User: How can an antibody grip a site that mixes exposed hydrophobic side chains with lysines and arginine? The target is a nucleic acid binding transcriptional terminator from Helicobacter.

Target sequence: MKKEKSVIVRFYSAKSIRMCITCKNRFLQSKLIRFKAGETKLSPYNGIGRSFYICNECLIKPKTVNHIKKYIKHNEDIKEQLKEITQIWQVSKK

Starting Fv: VH: QVQLQQPGAELVKPGASVKLSCKASGYTFTGFLMHWVKQRPGRGLEWIGRIDPEFGDAKYNEKFKSKATLTVDKPSSTAYMQLSSLTSEDSAVYYCARENVEGIPTLDYWGQGTTLTVSS VL: QAVVTQESALTTSPGETVTLTCRSSTGDEDAVVLANWVQEKPDHLFTGLIGGTSDRVPGVPARFSGSLIGDKAALTITGAQTEDEAIYFCALEYGHPTVFGGGTKLTVL

In silico complex, binder last:
Amino acid sequence: MKKEKSVIVRFYSAKSIRMCITCKNRFLQSKLIRFKAGETKLSPYNGIGRSFYICNECLIKPKTVNHIKKYIKHNEDIKEQLKEITQIWQVSKK
Amino acid sequence: QVQLQQPGAELVKPGASVKLSCKASGYTFTGFLMHWVKQRPGRGLEWIGRIDPEFGDAKYNEKFKSKATLTVDKPSSTAYMQLSSLTSEDSAVYYCARENVEGIPTLDYWGQGTTLTVSS
Amino acid sequence: QAVVTQESALTTSPGETVTLTCRSSTGDEDAVVLANWVQEKPDHLFTGLIGGTSDRVPGVPARFSGSLIGDKAALTITGAQTEDEAIYFCALEYGHPTVFGGGTKLTVL
Repeated sequence: MKKEKSVIVRFYSAKSIRMCITCKNRFLQSKLIRFKAGETKLSPYNGIGRSFYICNECLIKPKTVNHIKKYIKHNEDIKEQLKEITQIWQVSKK
Repeated sequence: QVQLQQPGAELVKPGASVKLSCKASGYTFTGFLMHWVKQRPGRGLEWIGRIDPEFGDAKYNEKFKSKATLTVDKPSSTAYMQLSSLTSEDSAVYYCARENVEGIPTLDYWGQGTTLTVSS
Repeated sequence: QAVVTQESALTTSPGETVTLTCRSSTGDEDAVVLANWVQEKPDHLFTGLIGGTSDRVPGVPARFSGSLIGDKAALTITGAQTEDEAIYFCALEYGHPTVFGGGTKLTVL
């Protein structure tokens, strides 16, 4: 059963919306995990330079590792690094 | 300097398939999503779908899922859209347009369009 | 499916300020939408003007601006010029397929 009701659509500015690198869907930035681009290790964004974002559902997808490789220079232990960063992010959002 | 080059016209018969091309130049092909848009006279614009050229993943408008297939050829920086089981309803101008993944989220550059005529 | 509504036609004069609007609806109450504005000039010449509701594409003249007015997205041309005569499409992104409005034909007399 699909929902068929008219609701007010709220327009947003792009500054609150970001794209998940894996699924290429856009989300509120608060619903995404933000990472530092251009480094040799996967790390949380530090406020400087380029960044990229991953949504919660894509964090556990195997193919996400391949998408991350586009944004960091070397692949060391991406799966473990991603797990660590995800846990920190989830605690800080509570 | 950014260009999306499309053939000007294609003439095909009903029931056939056609593969429309969009050759990109002047930018890093895999750094942008490629979108496809249909325009019929008096009917405005319809979004067909988009493809991520780096990974080959495509997303489609539900209306076009059984009609269109999006692919890319990275070495030639070319995106393709195959349209199947053509009917007169498929006669239209078809555009490719790019979307910056990291920049302003819009279709900033468009091809000149391919006019597809489906005629007996 | 989102429904995007735009004025069908507007007329302005050189030097005047004109505002085009875009209203949308969806069956998803949680939908969050970005508005984009695209210009079509004769012979199928399309260019992006505004993305992310208010961000001007580099190279687009400063007289074009995007904003929000109540529940509508707006494209404002401050000091319209004769070369601005075109069709302007609003397009929606975020959480849905891209959906275009019917386009506004702007005449500059």

Reply: It has to cover the greasy surface while accommodating the nearby charges. Nothing here is measured; structures and outcomes alike are computed. HC and LC denote the antibody's heavy and light chains, each numbered sequentially. Every candidate is built on and compared with the incumbent, the best design so far.

User: HC Asp52 forms a salt bridge with target Lys24, and LC Ala35 touches target Phe11. Would HC D52N/LC A35L help or hurt?

Reply: Hurt, by prediction. Leu35 still touches Phe11, but Asn52 only grazes target Lys24 and His67. Losing the charge pair is a plausible cause, though the substitutions are not separated.

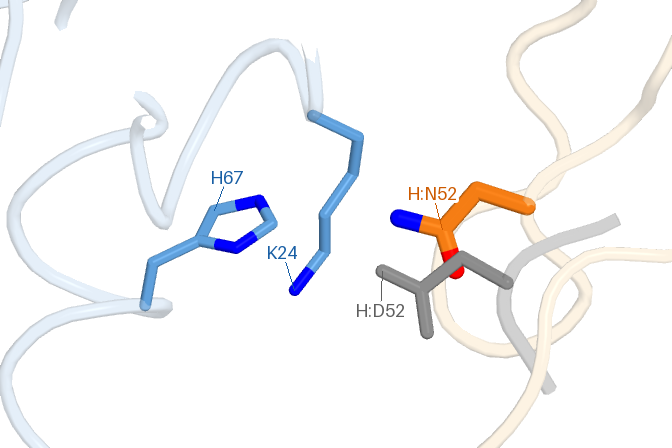
HC D52N beside target Lys24 and His67, with the old side chain gray, the new one orange and target residues blue. The close-ups each come from a single predicted structure, whose polar contacts are dashed; the text counts only contacts that most of the models share.

User: HC Arg50 lies against target Lys24 and hydrogen-bonds to the backbone of Cys23 and Lys24. What's the likely effect of R50Y?

Reply: Likely a loss in binding. Tyrosine keeps only the Cys23 bond. Arginine's flexible reach and multiple donors probably suit this backbone better.

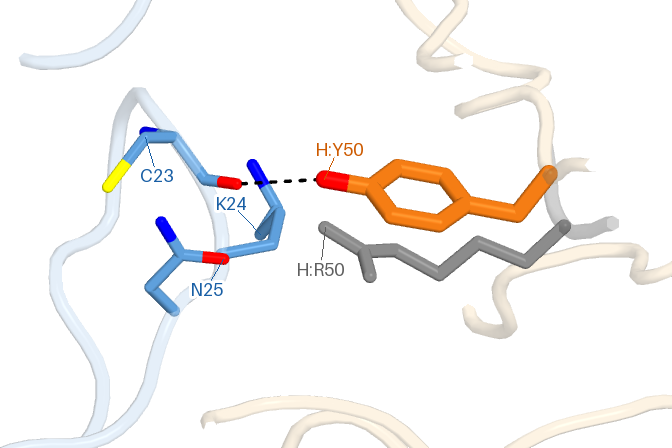
HC R50Y with target Cys23, Lys24 and Asn25.

User: LC Asp30, in CDR-L1, has no stable target contact. Would D30E be a step backward?

Reply: No, a predicted step forward, and it joins the incumbent. Glu30 makes no lasting contact either, so the contacts leave the gain unexplained.

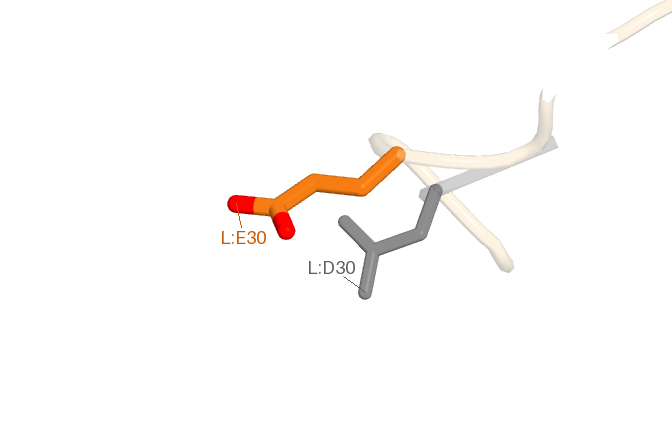
LC D30E, with no target residue near enough to draw.

User: In the incumbent, HC Val101 of CDR-H3 rests on target Lys24. Could V101M weaken the interaction?

Reply: Unlikely; it should strengthen it, and it is carried forward. Met101 touches both target Met19 and Lys24, suggesting that a longer, flexible hydrophobic chain bridges them better.

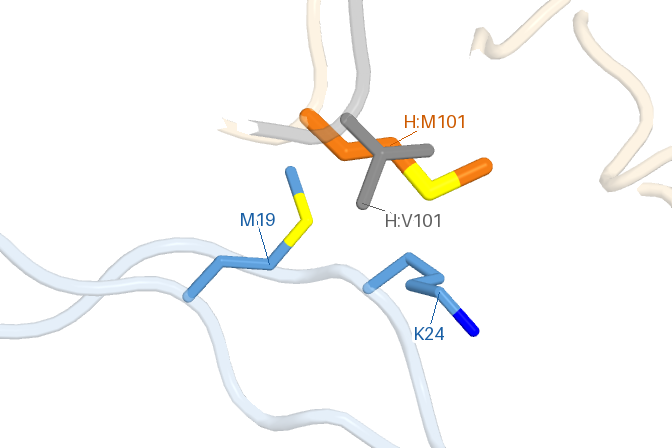
HC V101M with target Met19 and Lys24.

User: LC Gly27 brushes target Val7 and Val9, and LC His96 brushes target Asn25. Does G27L/H96T weaken or strengthen the association?

Reply: Neither, in the model, so the incumbent stays. Leu27 meets Val9 and Thr96 hydrogen-bonds to Asn25, but LC contacts with target Val7 and Ile8 disappear. Gains and losses may cancel.

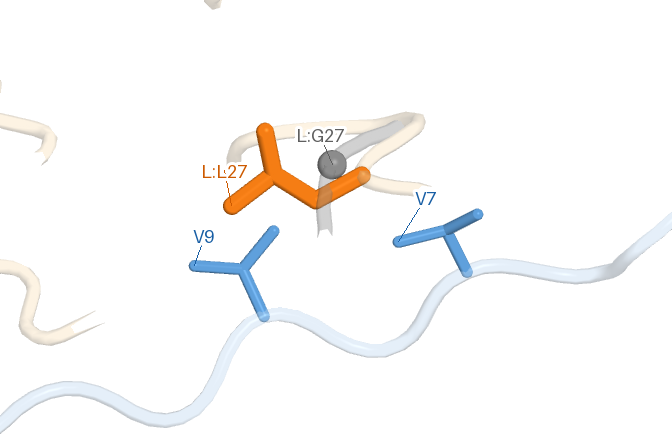
LC G27L with target Val7 and Val9.

User: LC Thr26 makes a backbone hydrogen bond with target Val7. What is the expected affinity change for T26K?

Reply: None to speak of is expected, and it is not kept. Lys26 only skims target Val7 and Val9, and LC Arg23 leaves target Ile8. These contacts appear dispensable.

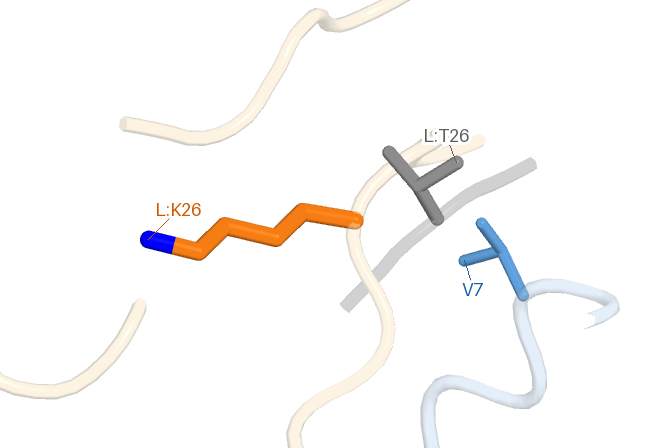
LC T26K with target Val7.

User: HC Asp57, in CDR-H2, pairs with target Lys63. Would D57G help or hurt?

Reply: Neither, really, as predicted; aspartate stays. Glycine loses the salt bridge, and LC contacts with target Val7 and Ile8 also lapse. The charge pair may barely repay the cost of displacing water.

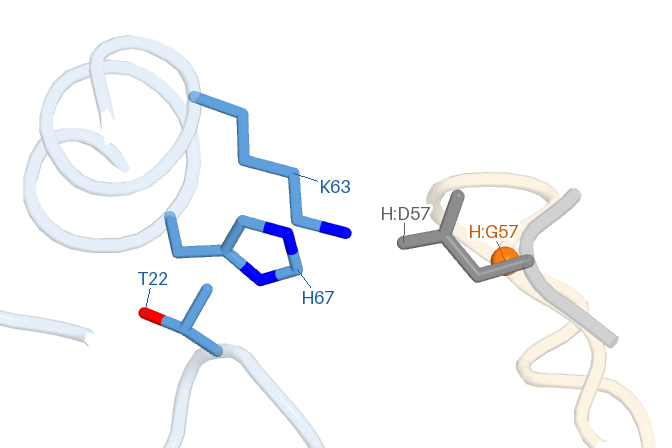
HC D57G with target Thr22, Lys63 and His67.

User: LC Val33 contacts target Val9 and Phe11, and its backbone bonds to that of target Tyr12. What's the likely effect of V33T?

Reply: Likely no real change in binding, so valine remains. Threonine preserves these contacts, probably because it has the same branched shape and the hydrogen bond needs only backbone.

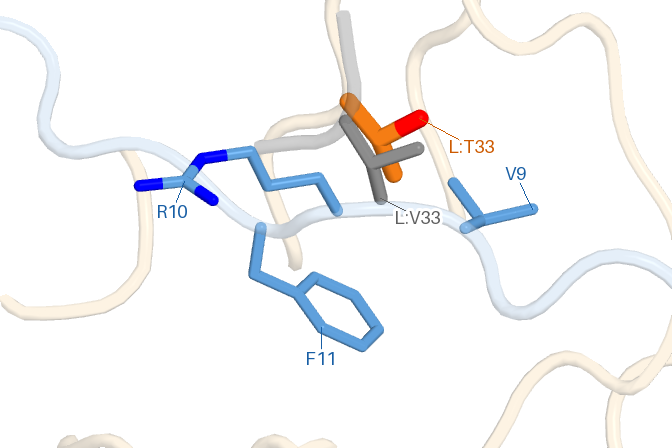
LC V33T with target Val9, Arg10 and Phe11.

User: LC Asp55, in CDR-L2, just reaches target Ala14. Would D55S be a step backward?

Reply: No, the prediction is more like standing still, and the incumbent holds. Serine has no persistent contact, but there was apparently little to lose.

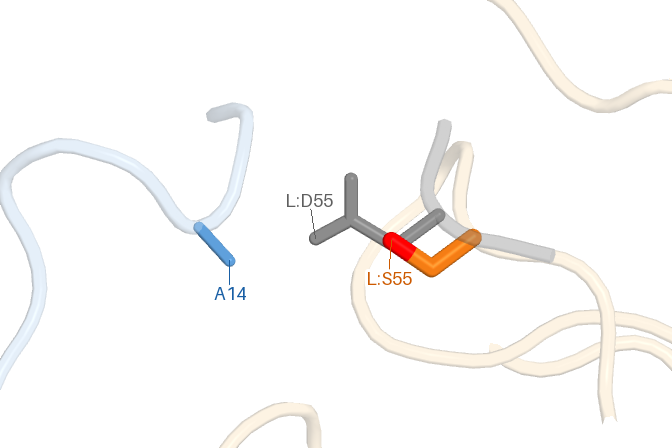
LC D55S with target Ala14.

User: HC Arg50 now touches target Lys24 and hydrogen-bonds to Asn25 and the Cys23 backbone, while LC Glu30 has no regular partner. Could HC R50V/LC E30T weaken the interaction?

Reply: Yes, it likely weakens it. Neither new residue holds a target contact. HC Lys59 picks up the Cys23 backbone, but HC Glu54 loses its salt bridge to target Lys70. Removing arginine fits the earlier tyrosine result, although giving up Glu30 may also contribute.

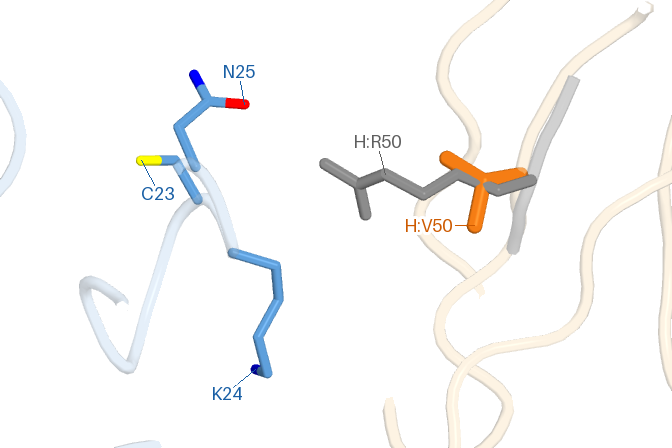
HC R50V with target Cys23, Lys24 and Asn25.

User: HC Phe55 lies on a target helix, against Asn66, His67 and Lys70. Does F55R weaken or strengthen the association?

Reply: It is predicted to weaken it greatly. Arg55 hydrogen-bonds to target His67 and the backbone of Ile21 and Thr22, but brings positive charge close to Lys24. HC Leu33 and Arg50 both come away from that lysine, and Arg50 loses Cys23. Repulsion and reduced helix coverage probably outweigh the new bonds.

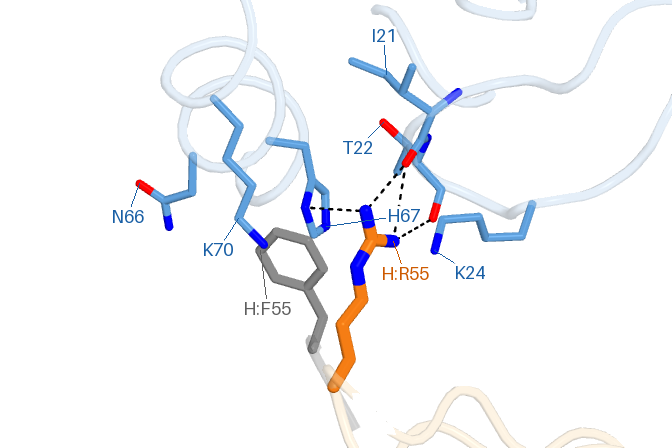
HC F55R with target Ile21, Thr22, Lys24, Asn66, His67 and Lys70.

User: HC Asp57 still pairs with target Lys63, and LC His96 lightly touches target Asn25. What is the expected affinity change for HC D57E/LC H96P?

Reply: A predicted increase, and both enter the incumbent. Glu57 keeps the salt bridge, lies along Lys63 and hydrogen-bonds to target His67. Pro96 settles against Asn25, while LC Arg23 leaves target Ile8. Glutamate's reach may supply what aspartate lacks, or proline may steady CDR-L3; the credit cannot be divided.

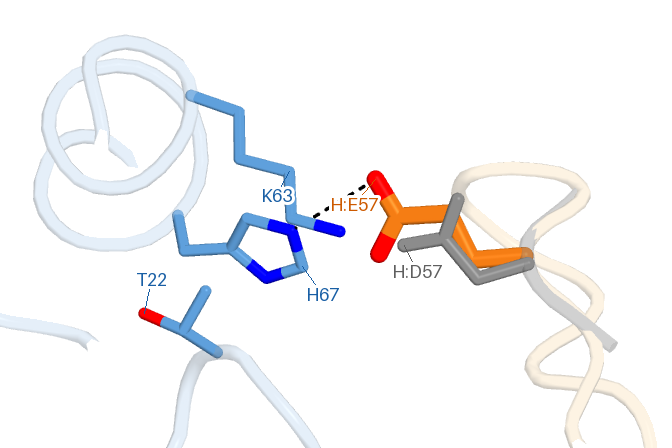
HC D57E with target Thr22, Lys63 and His67.

User: LC Gly27 sits just within reach of target Val7. Would G27D help or hurt?

Reply: Neither, by prediction, so glycine stays. Asp27 only grazes target Lys5, without a salt bridge. LC Ser24 and Tyr94 gain contacts with target Val9, while LC Val32 loses target Ile17. The loop seems to trade contacts without net benefit.

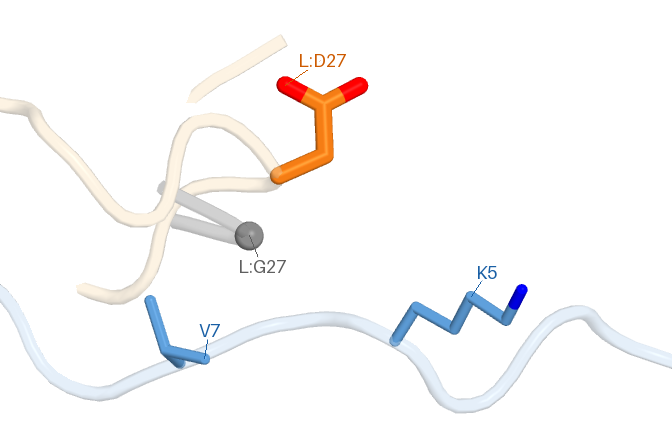
LC G27D with target Lys5 and Val7.

User: HC Leu33, in CDR-H1, presses on target Lys24. What's the likely effect of L33Q?

Reply: Likely a loss in binding. Glutamine still touches Lys24, but HC Arg50 no longer rests against it, and LC Glu93 loses its salt bridge to target Arg26. Leucine may better suit the lysine's hydrocarbon stem and help position neighbouring contacts.

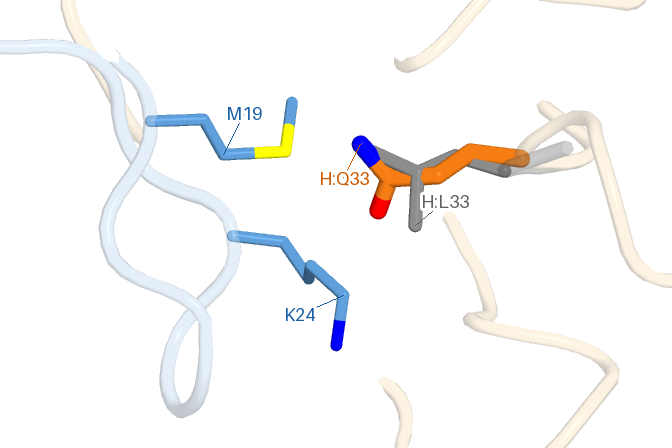
HC L33Q with target Met19 and Lys24.

User: HC Glu57 engages target Lys63 and His67. Would E57R be a step backward?

Reply: Yes, predicted binding worsens. Arginine touches both and still hydrogen-bonds to His67, but puts like charge beside Lys63. The salt bridge between LC Glu93 and target Arg26 also disappears. Since glycine is tolerated in place of aspartate, repulsion may matter more than the missing Lys63 salt bridge.

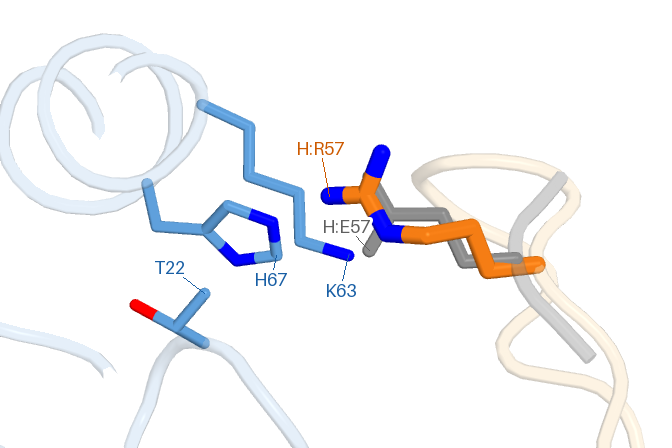
HC E57R with target Thr22, Lys63 and His67.

User: Which design comes out best overall?

Reply: The one carrying HC D57E/V101M and LC D30E/H96P. Its predicted binding is far better than the starting design's, and its interface is modelled with confidence.

Final Fv: VH: QVQLQQPGAELVKPGASVKLSCKASGYTFTGFLMHWVKQRPGRGLEWIGRIDPEFGEAKYNEKFKSKATLTVDKPSSTAYMQLSSLTSEDSAVYYCARENMEGIPTLDYWGQGTTLTVSS VL: QAVVTQESALTTSPGETVTLTCRSSTGDEEAVVLANWVQEKPDHLFTGLIGGTSDRVPGVPARFSGSLIGDKAALTITGAQTEDEAIYFCALEYGPPTVFGGGTKLTVL

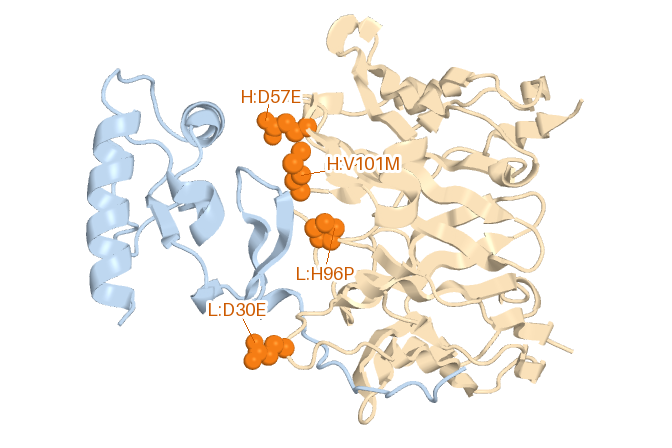
The final complex, with the target pale blue, the binder pale orange and side chains that differ from the start as orange spheres.

User: What does this target want from a binder?

Reply: The predictions favor surrounding target Lys24 with hydrophobic HC Leu33 and Met101 and acidic HC Asp52, with HC Arg50 bonding to the adjacent backbone. On the target helix, they favor aromatic HC Phe55, flanked by HC Glu54 facing Lys70 and Glu57 facing Lys63. Glu57's advantage is seen only together with LC Pro96, and LC Glu30 is favored for unclear reasons.

The model also has HC Glu99 and LC Glu93 pairing with target Arg26, and LC residues 32 to 35, Leu68, Ala73 and Leu92 covering the hydrophobic patch around target Phe11 and Tyr12. Most of these are not varied individually, so their importance is inferred from contacts. LC positions 26, 27, 33 and 55 tolerate the substitutions tried.

The predictions argue against positive charge at HC 55 or 57, a polar residue like glutamine at HC 33, and giving up HC Arg50 or, less certainly, Asp52.